The target is a type VI secretion protein from Bacillota, and the sequence used here may be just one domain of it. The site combines a helical surface, including Y49, K50, I53, Y54, N57, F58, Q61 and E62 in the sequence below, with an acidic loop running from L78 to D83 and the neighboring Y84.

Target sequence: MQNVIDQMEVQEFKKRNWKILGIINILSPSYHKLDSIYDVLKNDDRGTYKDYIYSVNFLVQEKYINIRNSASHKYEDLADCDDYSELEANLSSKGTRLLKGNIIDDMVTG

The binder is a nanobody of 119 residues, numbered sequentially along its chain rather than by an antibody scheme.

Starting binder: QVQLAETGGGLVQPGGARTLSCAASESIKRMLTMGWYRQAPGKPRELVAEILKGGYKEYGDSLKGRFTISRDNAANTVNLQMNNLAPEDTALYYCNAQTLVGRGLIDYWGQGTQVTVSS

The predicted pose of the binder on its target:
């Protein structure tokens, strides 16, 4: 039972990562608020806001998306940021190559 | 590294109220989440309430409305207001914090504080 539940959670994580990239891709090249991206995601994903932030952090750390403060336009690490309502993201060139199939990542599957 | 200290537990009459408080050794602004879990004898630990950066709140099933989580940045505490307590709420209540480290999360747990609702 635990092994099946763990596999389901990993599959949902992989799908969520792909969905987030897809949403950002439609909105690119413009930066968009993390909260706006989440509003779209939650129509098609059952994960919590925590699950969303975990996925966003993964995509930032893997350099698939760029993140910045919406006022200063400077990078802020999610671990150091006090207020996520100030953050916005767009798709990186690496993220674009992943969506086009030029990069393979088994933690990001559509 | 992060130490969490719970206060506010004890014996309570059915229908009563109680506030639990969790003090953190580091700024609660750094935490992705802070919240409360509980474990009754013979049961798995379950989410009671959690609050995330940005103010998002999640509650365990059927606890919304009776329980309220809030953050006090000035006191550096996370508080759980529990109303209309029933014997089913008897449990050891744990404070939890989660931080982002690299691509992952690290959990920190308090020692727990007992809430006992007696007839």
């Amino acid at each position: 039972m635990q092994n099946v539940i763990d596999q389901m959670e990993v599959q949902e994580f992989k799908k969520r990562n792909w969905k987030i990239l897809g949403i950002i891709n439609i909105l690119s090249p413009s930066y968009h608020k993390l909260d706006s991206i989440y509003d779209v995601l939650k129509n098609d994903d059952r994960g919590t806001y925590k699950d969303y932030i975990y996925s966003v952090n993964f995509l930032v750390q893997e350099k698939y998306i760029n993140i910045r403060n919406s006022a200063s336009h400077k990078y802020e690490d999610l671990a150091d940021c006090d207020d996520y309502s100030e953050l916005e993201a767009n798709l990186s060139s690496k993220g674009t190559r992943l969506l086009k199939g030029n990069i393979i990542d088994d933690m990001v599957t559509g | 590294q992060v130490q969490l200290a719970e206060t506010g537990g004890g014996l309570v009459q059915p229908g009563g109220a109680r506030t639990l408080s969790c003090a953190a050794s580091e700024s609660i602004k750094r935490m992705l989440t802070m919240g409360w879990y509980r474990q009754a004898p013979g049961k798995p630990r379950e989410l009671v309430a959690e609050i995330l950066k940005g103010g998002y709140k999640e509650y365990g099933d059927s606890l919304k409305g009776r329980f309220t989580i809030s953050r006090d940045n000035a006191a550096n505490t996370v508080n759980l207001q529990m109303n209309n307590l029933a014997p089913e709420d008897t449990a050891l209540y744990y404070c939890n914090a989660q931080t982002l480290v690299g691509r992952g999360l690290i959990d920190y747990w308090g020692q727990g504080t007992q809430v006992t609702v007696s007839s």

All structures and outcomes here are computed predictions, so real binding may differ. Each variant is built on the best design so far, called the incumbent, and compared with it.

In the starting binder, R30 in CDR1 has no steady target contact, and Y56 in CDR2 rests against target Y49. Is the R30K/Y56R variant predicted to bind more tightly than the start? Yes, more tightly, and it becomes the incumbent. Binder K30 brushes target A79 and D80, while R56 keeps the Y49 contact. Binder L32 now reaches target K50, and binder K53 gains contacts with target A79 and C81. Arginine may suit the acidic target D35 nearby, though the two changes share the credit.

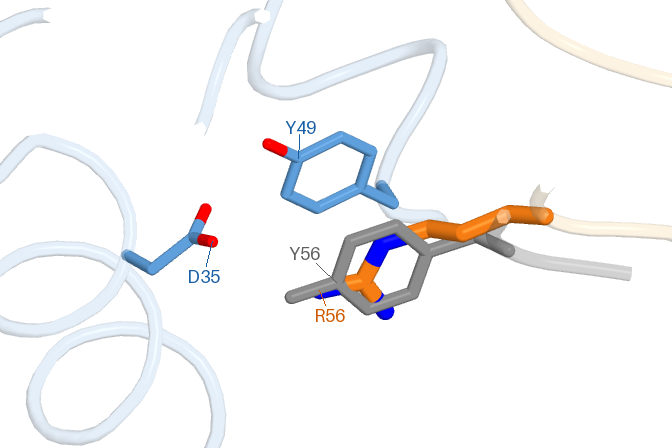
Binder Y56R beside target D35 and Y49, with the old side chain gray, the new one orange and target residues blue. Dashes in these pictures mark polar contacts in a single prediction; some don't hold up in repeat predictions, and the text doesn't count them.

Binder R56 lies on target Y49, and G104 in CDR3 grazes target Y54 and N57. With R56Y/G104L, is predicted binding tightened or loosened? Loosened considerably, by the look of it. Tyrosine still meets Y49, but leucine finds no steady partner, and the contacts just gained by binder L32 and K53 disappear. That hints that they depend on R56, although replacing the flexible glycine may also hurt.

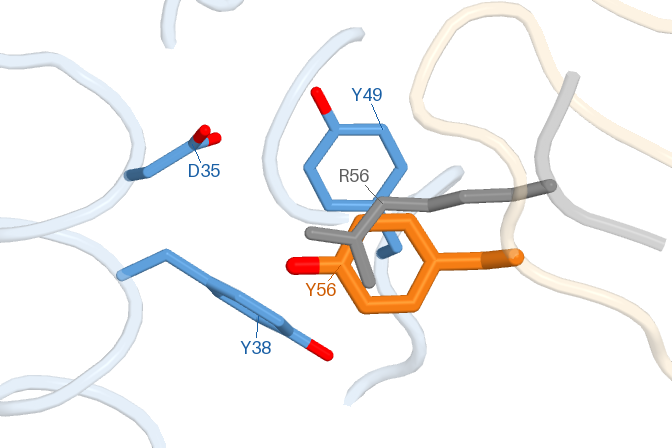
Binder R56Y with target D35, Y38 and Y49.

In CDR2, binder E50 forms a salt bridge with target K50. Binder K53 hydrogen-bonds to the backbone of target L78, A79 and C81 and lies against C81, D82 and Y84. If you tried E50D/K53L, what outcome would you anticipate? A steep predicted decline, with no reliable placement of the binder. Aspartate has a shorter reach than glutamate, and leucine's side chain cannot donate hydrogen bonds, so both attachments may suffer.

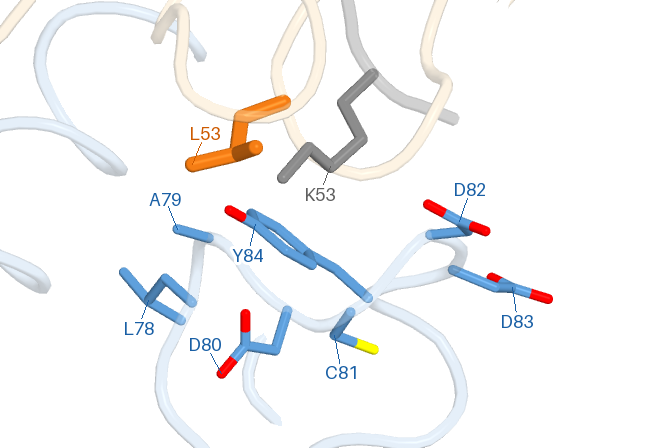
Binder K53L at the target stretch from L78 to Y84.

The same two binder residues, E50 paired with target K50 and K53 bonded to the acidic loop, change again. Does E50Q/K53Y make the association less stable? Yes, it is predicted to be much less stable, and the model cannot settle on a complex. Glutamine keeps glutamate's length without its charge, and tyrosine probably cannot replace an ammonium group that serves several backbone oxygens.

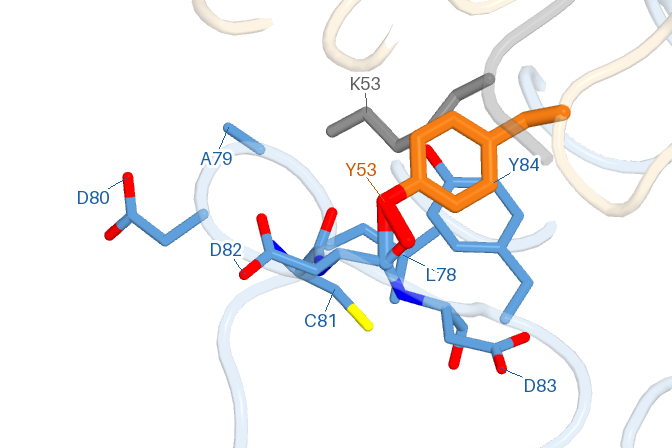
Binder K53Y with target residues L78 through Y84.

Binder K30 lightly touches target A79 and D80, as binder G104 does target Y54 and N57. Should the K30F/G104A variant bind more tightly than the incumbent? No, the prediction is less tightly. F30 rests on target D80, and binder K29 gains a salt bridge with target D82. However, A104 makes no steady contact, binder L100 leaves target L78, and binder R103 leaves target F58. Even a methyl group at 104 may disturb CDR3.

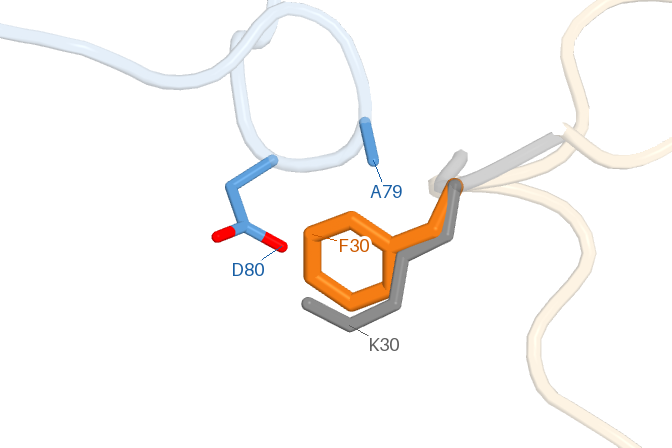
Binder K30F next to target A79 and D80.

Binder T33 in CDR1 sits against target K50, and binder R56 against target Y49. With T33E/R56F, is binding tightened or loosened? Greatly loosened, according to the model, which finds no convincing arrangement. A glutamate near the target's lysine sounds attractive, but it could crowd binder E50, and phenylalanine removes the positive charge at 56.

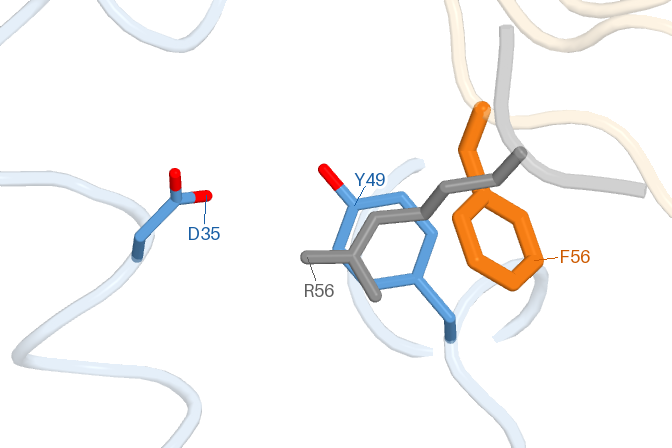
Binder R56F near target D35 and Y49.

Binder E50 pairs with target K50, while R103 in CDR3 lies along target F58, Q61 and E62 and forms a salt bridge with E62. What would you anticipate from E50W/R103L? A large decline in predicted binding. W50 still touches K50, and L103 still touches F58 and Q61, but both salt bridges are gone. Binder L52 gains target Y84, while binder K53 loses its packing against target C81 and D82. Nonpolar contact seems a poor substitute for these charge pairs.

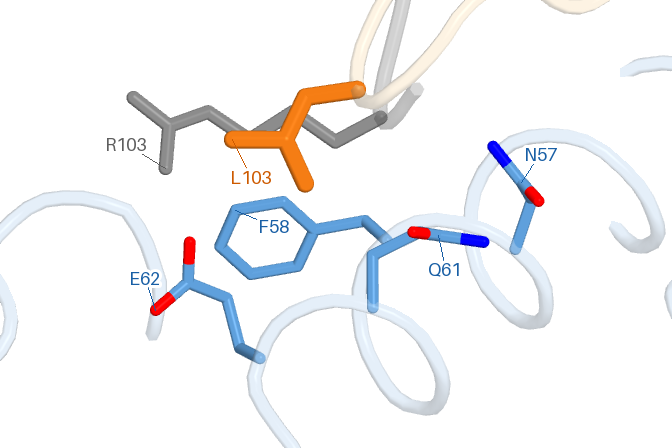
Binder R103L with target N57, F58, Q61 and E62.

Binder K53 grips the backbone of the acidic loop, and L100 in CDR3 nestles against target N57 and L78. Does K53Y/L100Q make the association less stable? Yes, far less stable in the prediction, and the binder's position becomes uncertain. Besides giving up the lysine, this variant puts a polar amide beside target L78, which probably prefers a nonpolar neighbor.

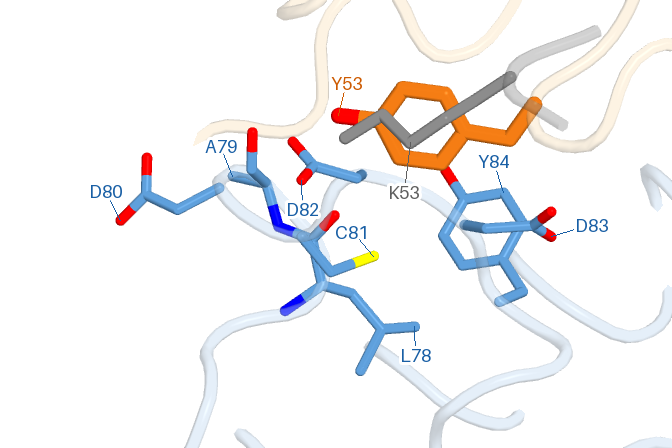
Binder K53Y, overlaid on the earlier design's pose, with target L78 through Y84.

Binder T33 contacts target K50, whereas D107 in CDR3 has no steady partner on the target. Is the T33S/D107Q variant expected to bind more tightly than the incumbent? Yes, more tightly, and both changes are carried forward. S33 only skims K50, and Q107 stays out of steady contact, so the contacts do not explain the gain. Shedding a negative charge might help near an acidic site, but neither change is tested alone.

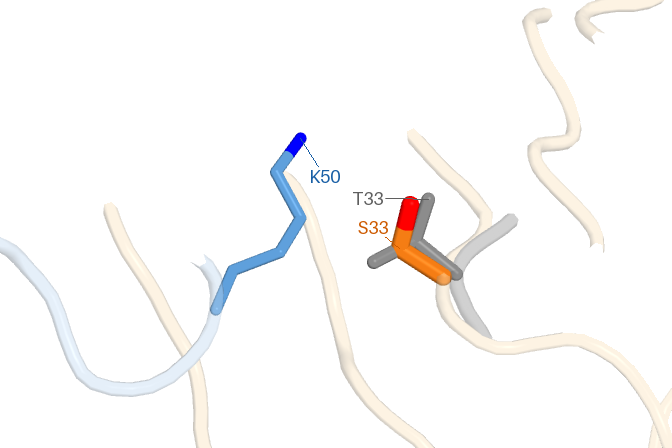
Binder T33S beside target K50.

Binder K53 holds the target backbone at L78, A79 and C81. In this incumbent, binder R56 forms a salt bridge with target D35 as well as touching Y49. With K53E/R56I, is predicted binding tightened or loosened? Loosened sharply, it appears, and no dependable complex emerges. Glutamate would face backbone oxygens and aspartates that likely repel it, and isoleucine cannot pair with D35.

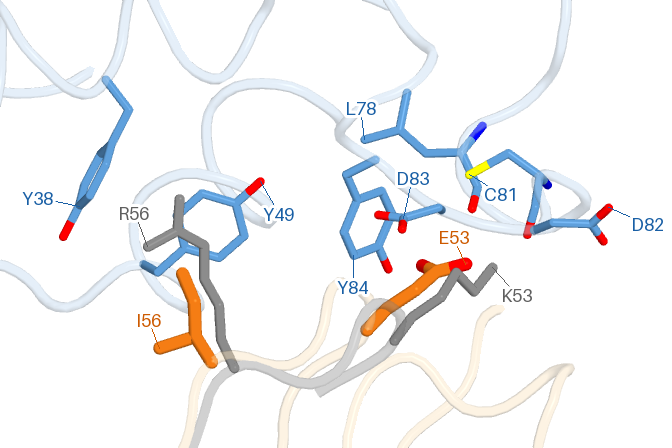
Binder K53E/R56I, superimposed on the earlier design's pose, with target Y38, Y49, L78 and C81 through Y84.

Binder K53 is bonded to the acidic loop, while E58 in CDR2 makes no steady target contact. If you tried K53Y/E58D, what would you anticipate? A major predicted decline, again without a trustworthy pose. Because the change at 58 is conservative and involves no steady contact, the lost lysine is the likelier cause.

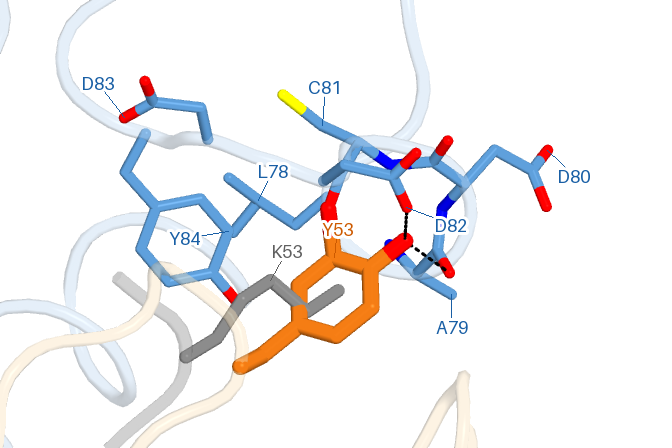
Binder K53Y and the target segment from L78 to Y84.

Binder R103 lies on target F58 and Q61 and pairs with E62, and binder G104 just reaches target Y54 and N57. Does R103L/G104I make the association less stable? Yes, the modelled association is less stable. Leucine keeps F58 and Q61 without the salt bridge, and isoleucine has no steady contact. Binder L32 also loses target I53, and binder L100 loses target L78, suggesting that the disturbance spreads beyond the changed pair.

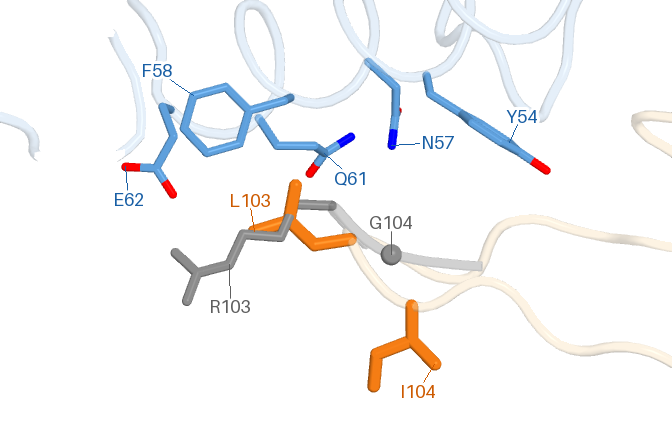
Binder R103L/G104I with target Y54, N57, F58, Q61 and E62.

Binder L32 in CDR1 sits among target K50, I53 and Y84, while T99 in CDR3 has no steady target contact. Does the L32F/T99Q variant bind more tightly than the incumbent? Yes, it is predicted to, and it takes over as the incumbent. F32 keeps all three neighbors and adds target Y54, whereas Q99 finds no steady partner. Binder S33 gains a hydrogen bond to target K50 and binder L52 reaches target Y84, though binder K30 loses a hydrogen bond to the target's D80 backbone. The larger ring plausibly fills this tyrosine-lined space better, but T99Q could contribute indirectly.

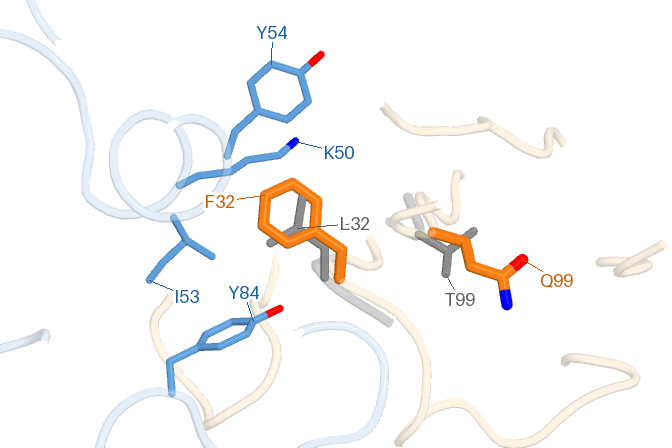
Binder L32F/T99Q with target K50, I53, Y54 and Y84.

Binder F32 now contacts target K50, I53, Y54 and Y84, and binder R56 engages target D35 and Y49. With F32A/R56S, is binding tightened or loosened? Loosened a great deal in the prediction, which offers no clear docking position. Such short side chains would probably leave a hollow at 32 and fall short of D35 at 56.

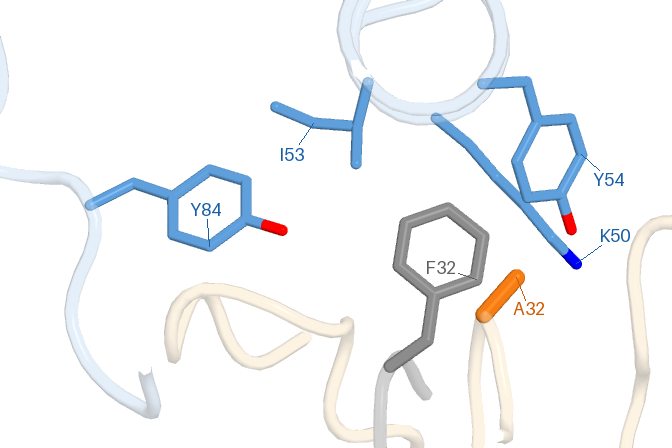
Binder F32A among target K50, I53, Y54 and Y84.

Binder L52 in CDR2 touches target Y49, K50 and Y84, and binder R103 spans target F58, Q61 and E62. What would you anticipate for L52H/R103F? A marked drop in predicted binding. H52 loses Y84. F103 touches the same three residues and hydrogen-bonds to target Y54 through its backbone, but has no salt bridge. Binder R56 and E58 pick up target Y38 and Y49, respectively. Meanwhile binder F32 leaves target Y54, S33 loses its bond to target K50, and E50 no longer packs against that lysine. The new contacts seem not to offset a looser center.

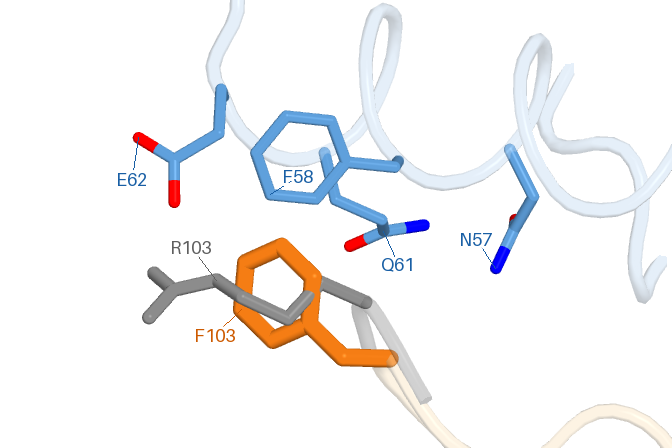
Binder R103F with target N57, F58, Q61 and E62.

Binder R56 pairs with target D35 and rests on Y49, while binder E58 brushes target T48. Does R56M/E58Q make the association less stable? Yes, it is computed to be much less stable, with no well-defined complex. Methionine is long and flexible like arginine but uncharged, which points to the charge mattering, although E58Q may share the blame.

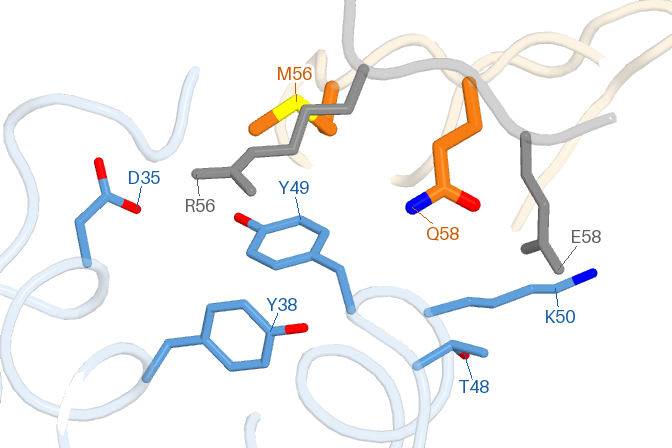
Binder R56M/E58Q with target D35, Y38, T48, Y49 and K50.

Binder L52 fits against target Y49, K50 and Y84, and binder L100 against target N57 and L78. Is the L52I/L100M variant predicted to bind more tightly than the incumbent? No, less tightly. I52 loses K50, M100 loses L78, and binder F32 slips away from target Y54. Both replacements are hydrophobic, so side-chain shape appears to matter as well.

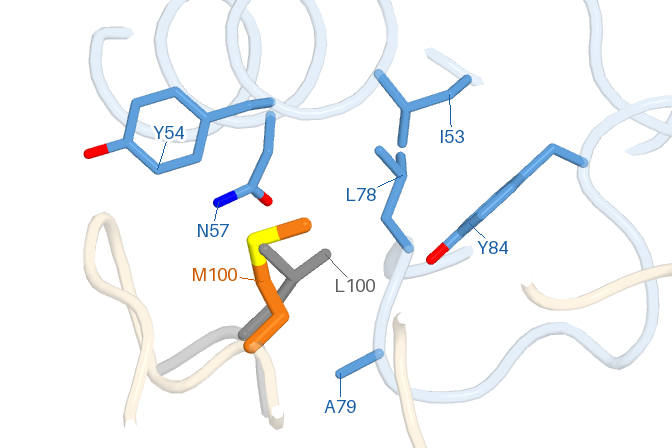
Binder L100M near target I53, Y54, N57, L78, A79 and Y84.

The backbone of binder G102 in CDR3 hydrogen-bonds to target N57, and binder R103 contacts target F58, Q61 and E62. With G102H/R103L, is predicted binding tightened or loosened? Loosened, by the look of it. H102 hydrogen-bonds to Q61 and binder V101 takes over the N57 bond, but L103 keeps only F58. Binder S33 loses its bond to target K50, and binder L52 loses target Y84. The new bonds apparently do not make up for these losses and the missing salt bridge.

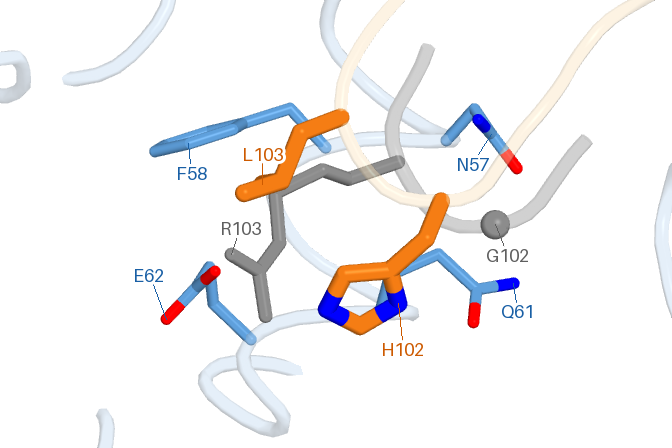
Binder G102H/R103L with target N57, F58, Q61 and E62.

Binder L100 leans on target N57 and L78, and binder G104 skims target Y54 and N57. If you tried L100N/G104N, what would you anticipate? A severe predicted decline, with the binding geometry left unresolved. Asparagine at 100 gives up nonpolar surface, and a side chain at 104 may again strain the loop.

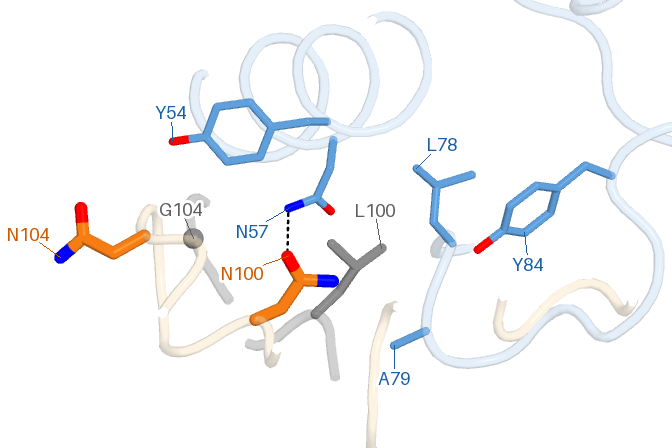
Binder L100N/G104N with target Y54, N57, L78, A79 and Y84.

The best design overall is the incumbent established by L32F/T99Q, carrying R30K/L32F/T33S/Y56R/T99Q/D107Q relative to the start. It is predicted to bind far better than the starting nanobody, and its interface is modelled with confidence.

Final binder: QVQLAETGGGLVQPGGARTLSCAASESIKKMFSMGWYRQAPGKPRELVAEILKGGRKEYGDSLKGRFTISRDNAANTVNLQMNNLAPEDTALYYCNAQQLVGRGLIQYWGQGTQVTVSS

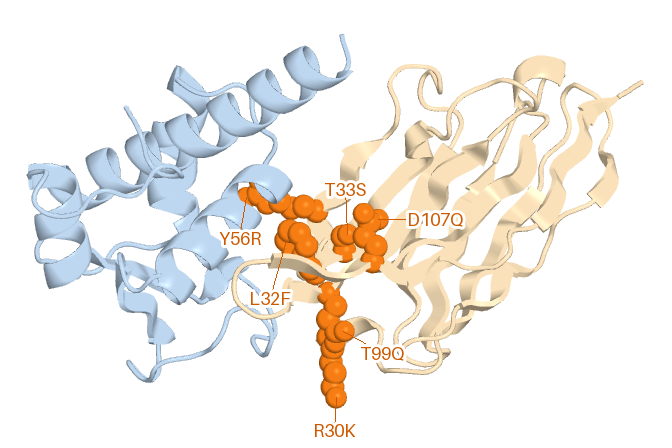
The whole final complex, with the target pale blue, the binder pale orange and the side chains that differ from the start as orange spheres.

Every variant carries two changes, so preferences at single positions are inferences. The predictions favor a well-filled center, with binder F32 among target K50, I53, Y54 and Y84, and binder L52 against target Y49, K50 and Y84. Target K50 is best served by a salt bridge from binder E50 and hydrogen bonds from S33 and Q98. Along CDR3, binder L100 covers target N57 and L78, the G102 backbone bonds to N57, and L105 rests on target Y54.

Around that center, the predictions favor long, positively charged binder side chains: K53 for the backbone oxygens of the acidic loop, R56 for target D35, and R103 for target E62. They disfavor giving up any of these charges, replacing E50, shrinking F32 to alanine, swapping the leucines at 52 and 100 for polar or differently shaped residues, and adding a side chain at G104.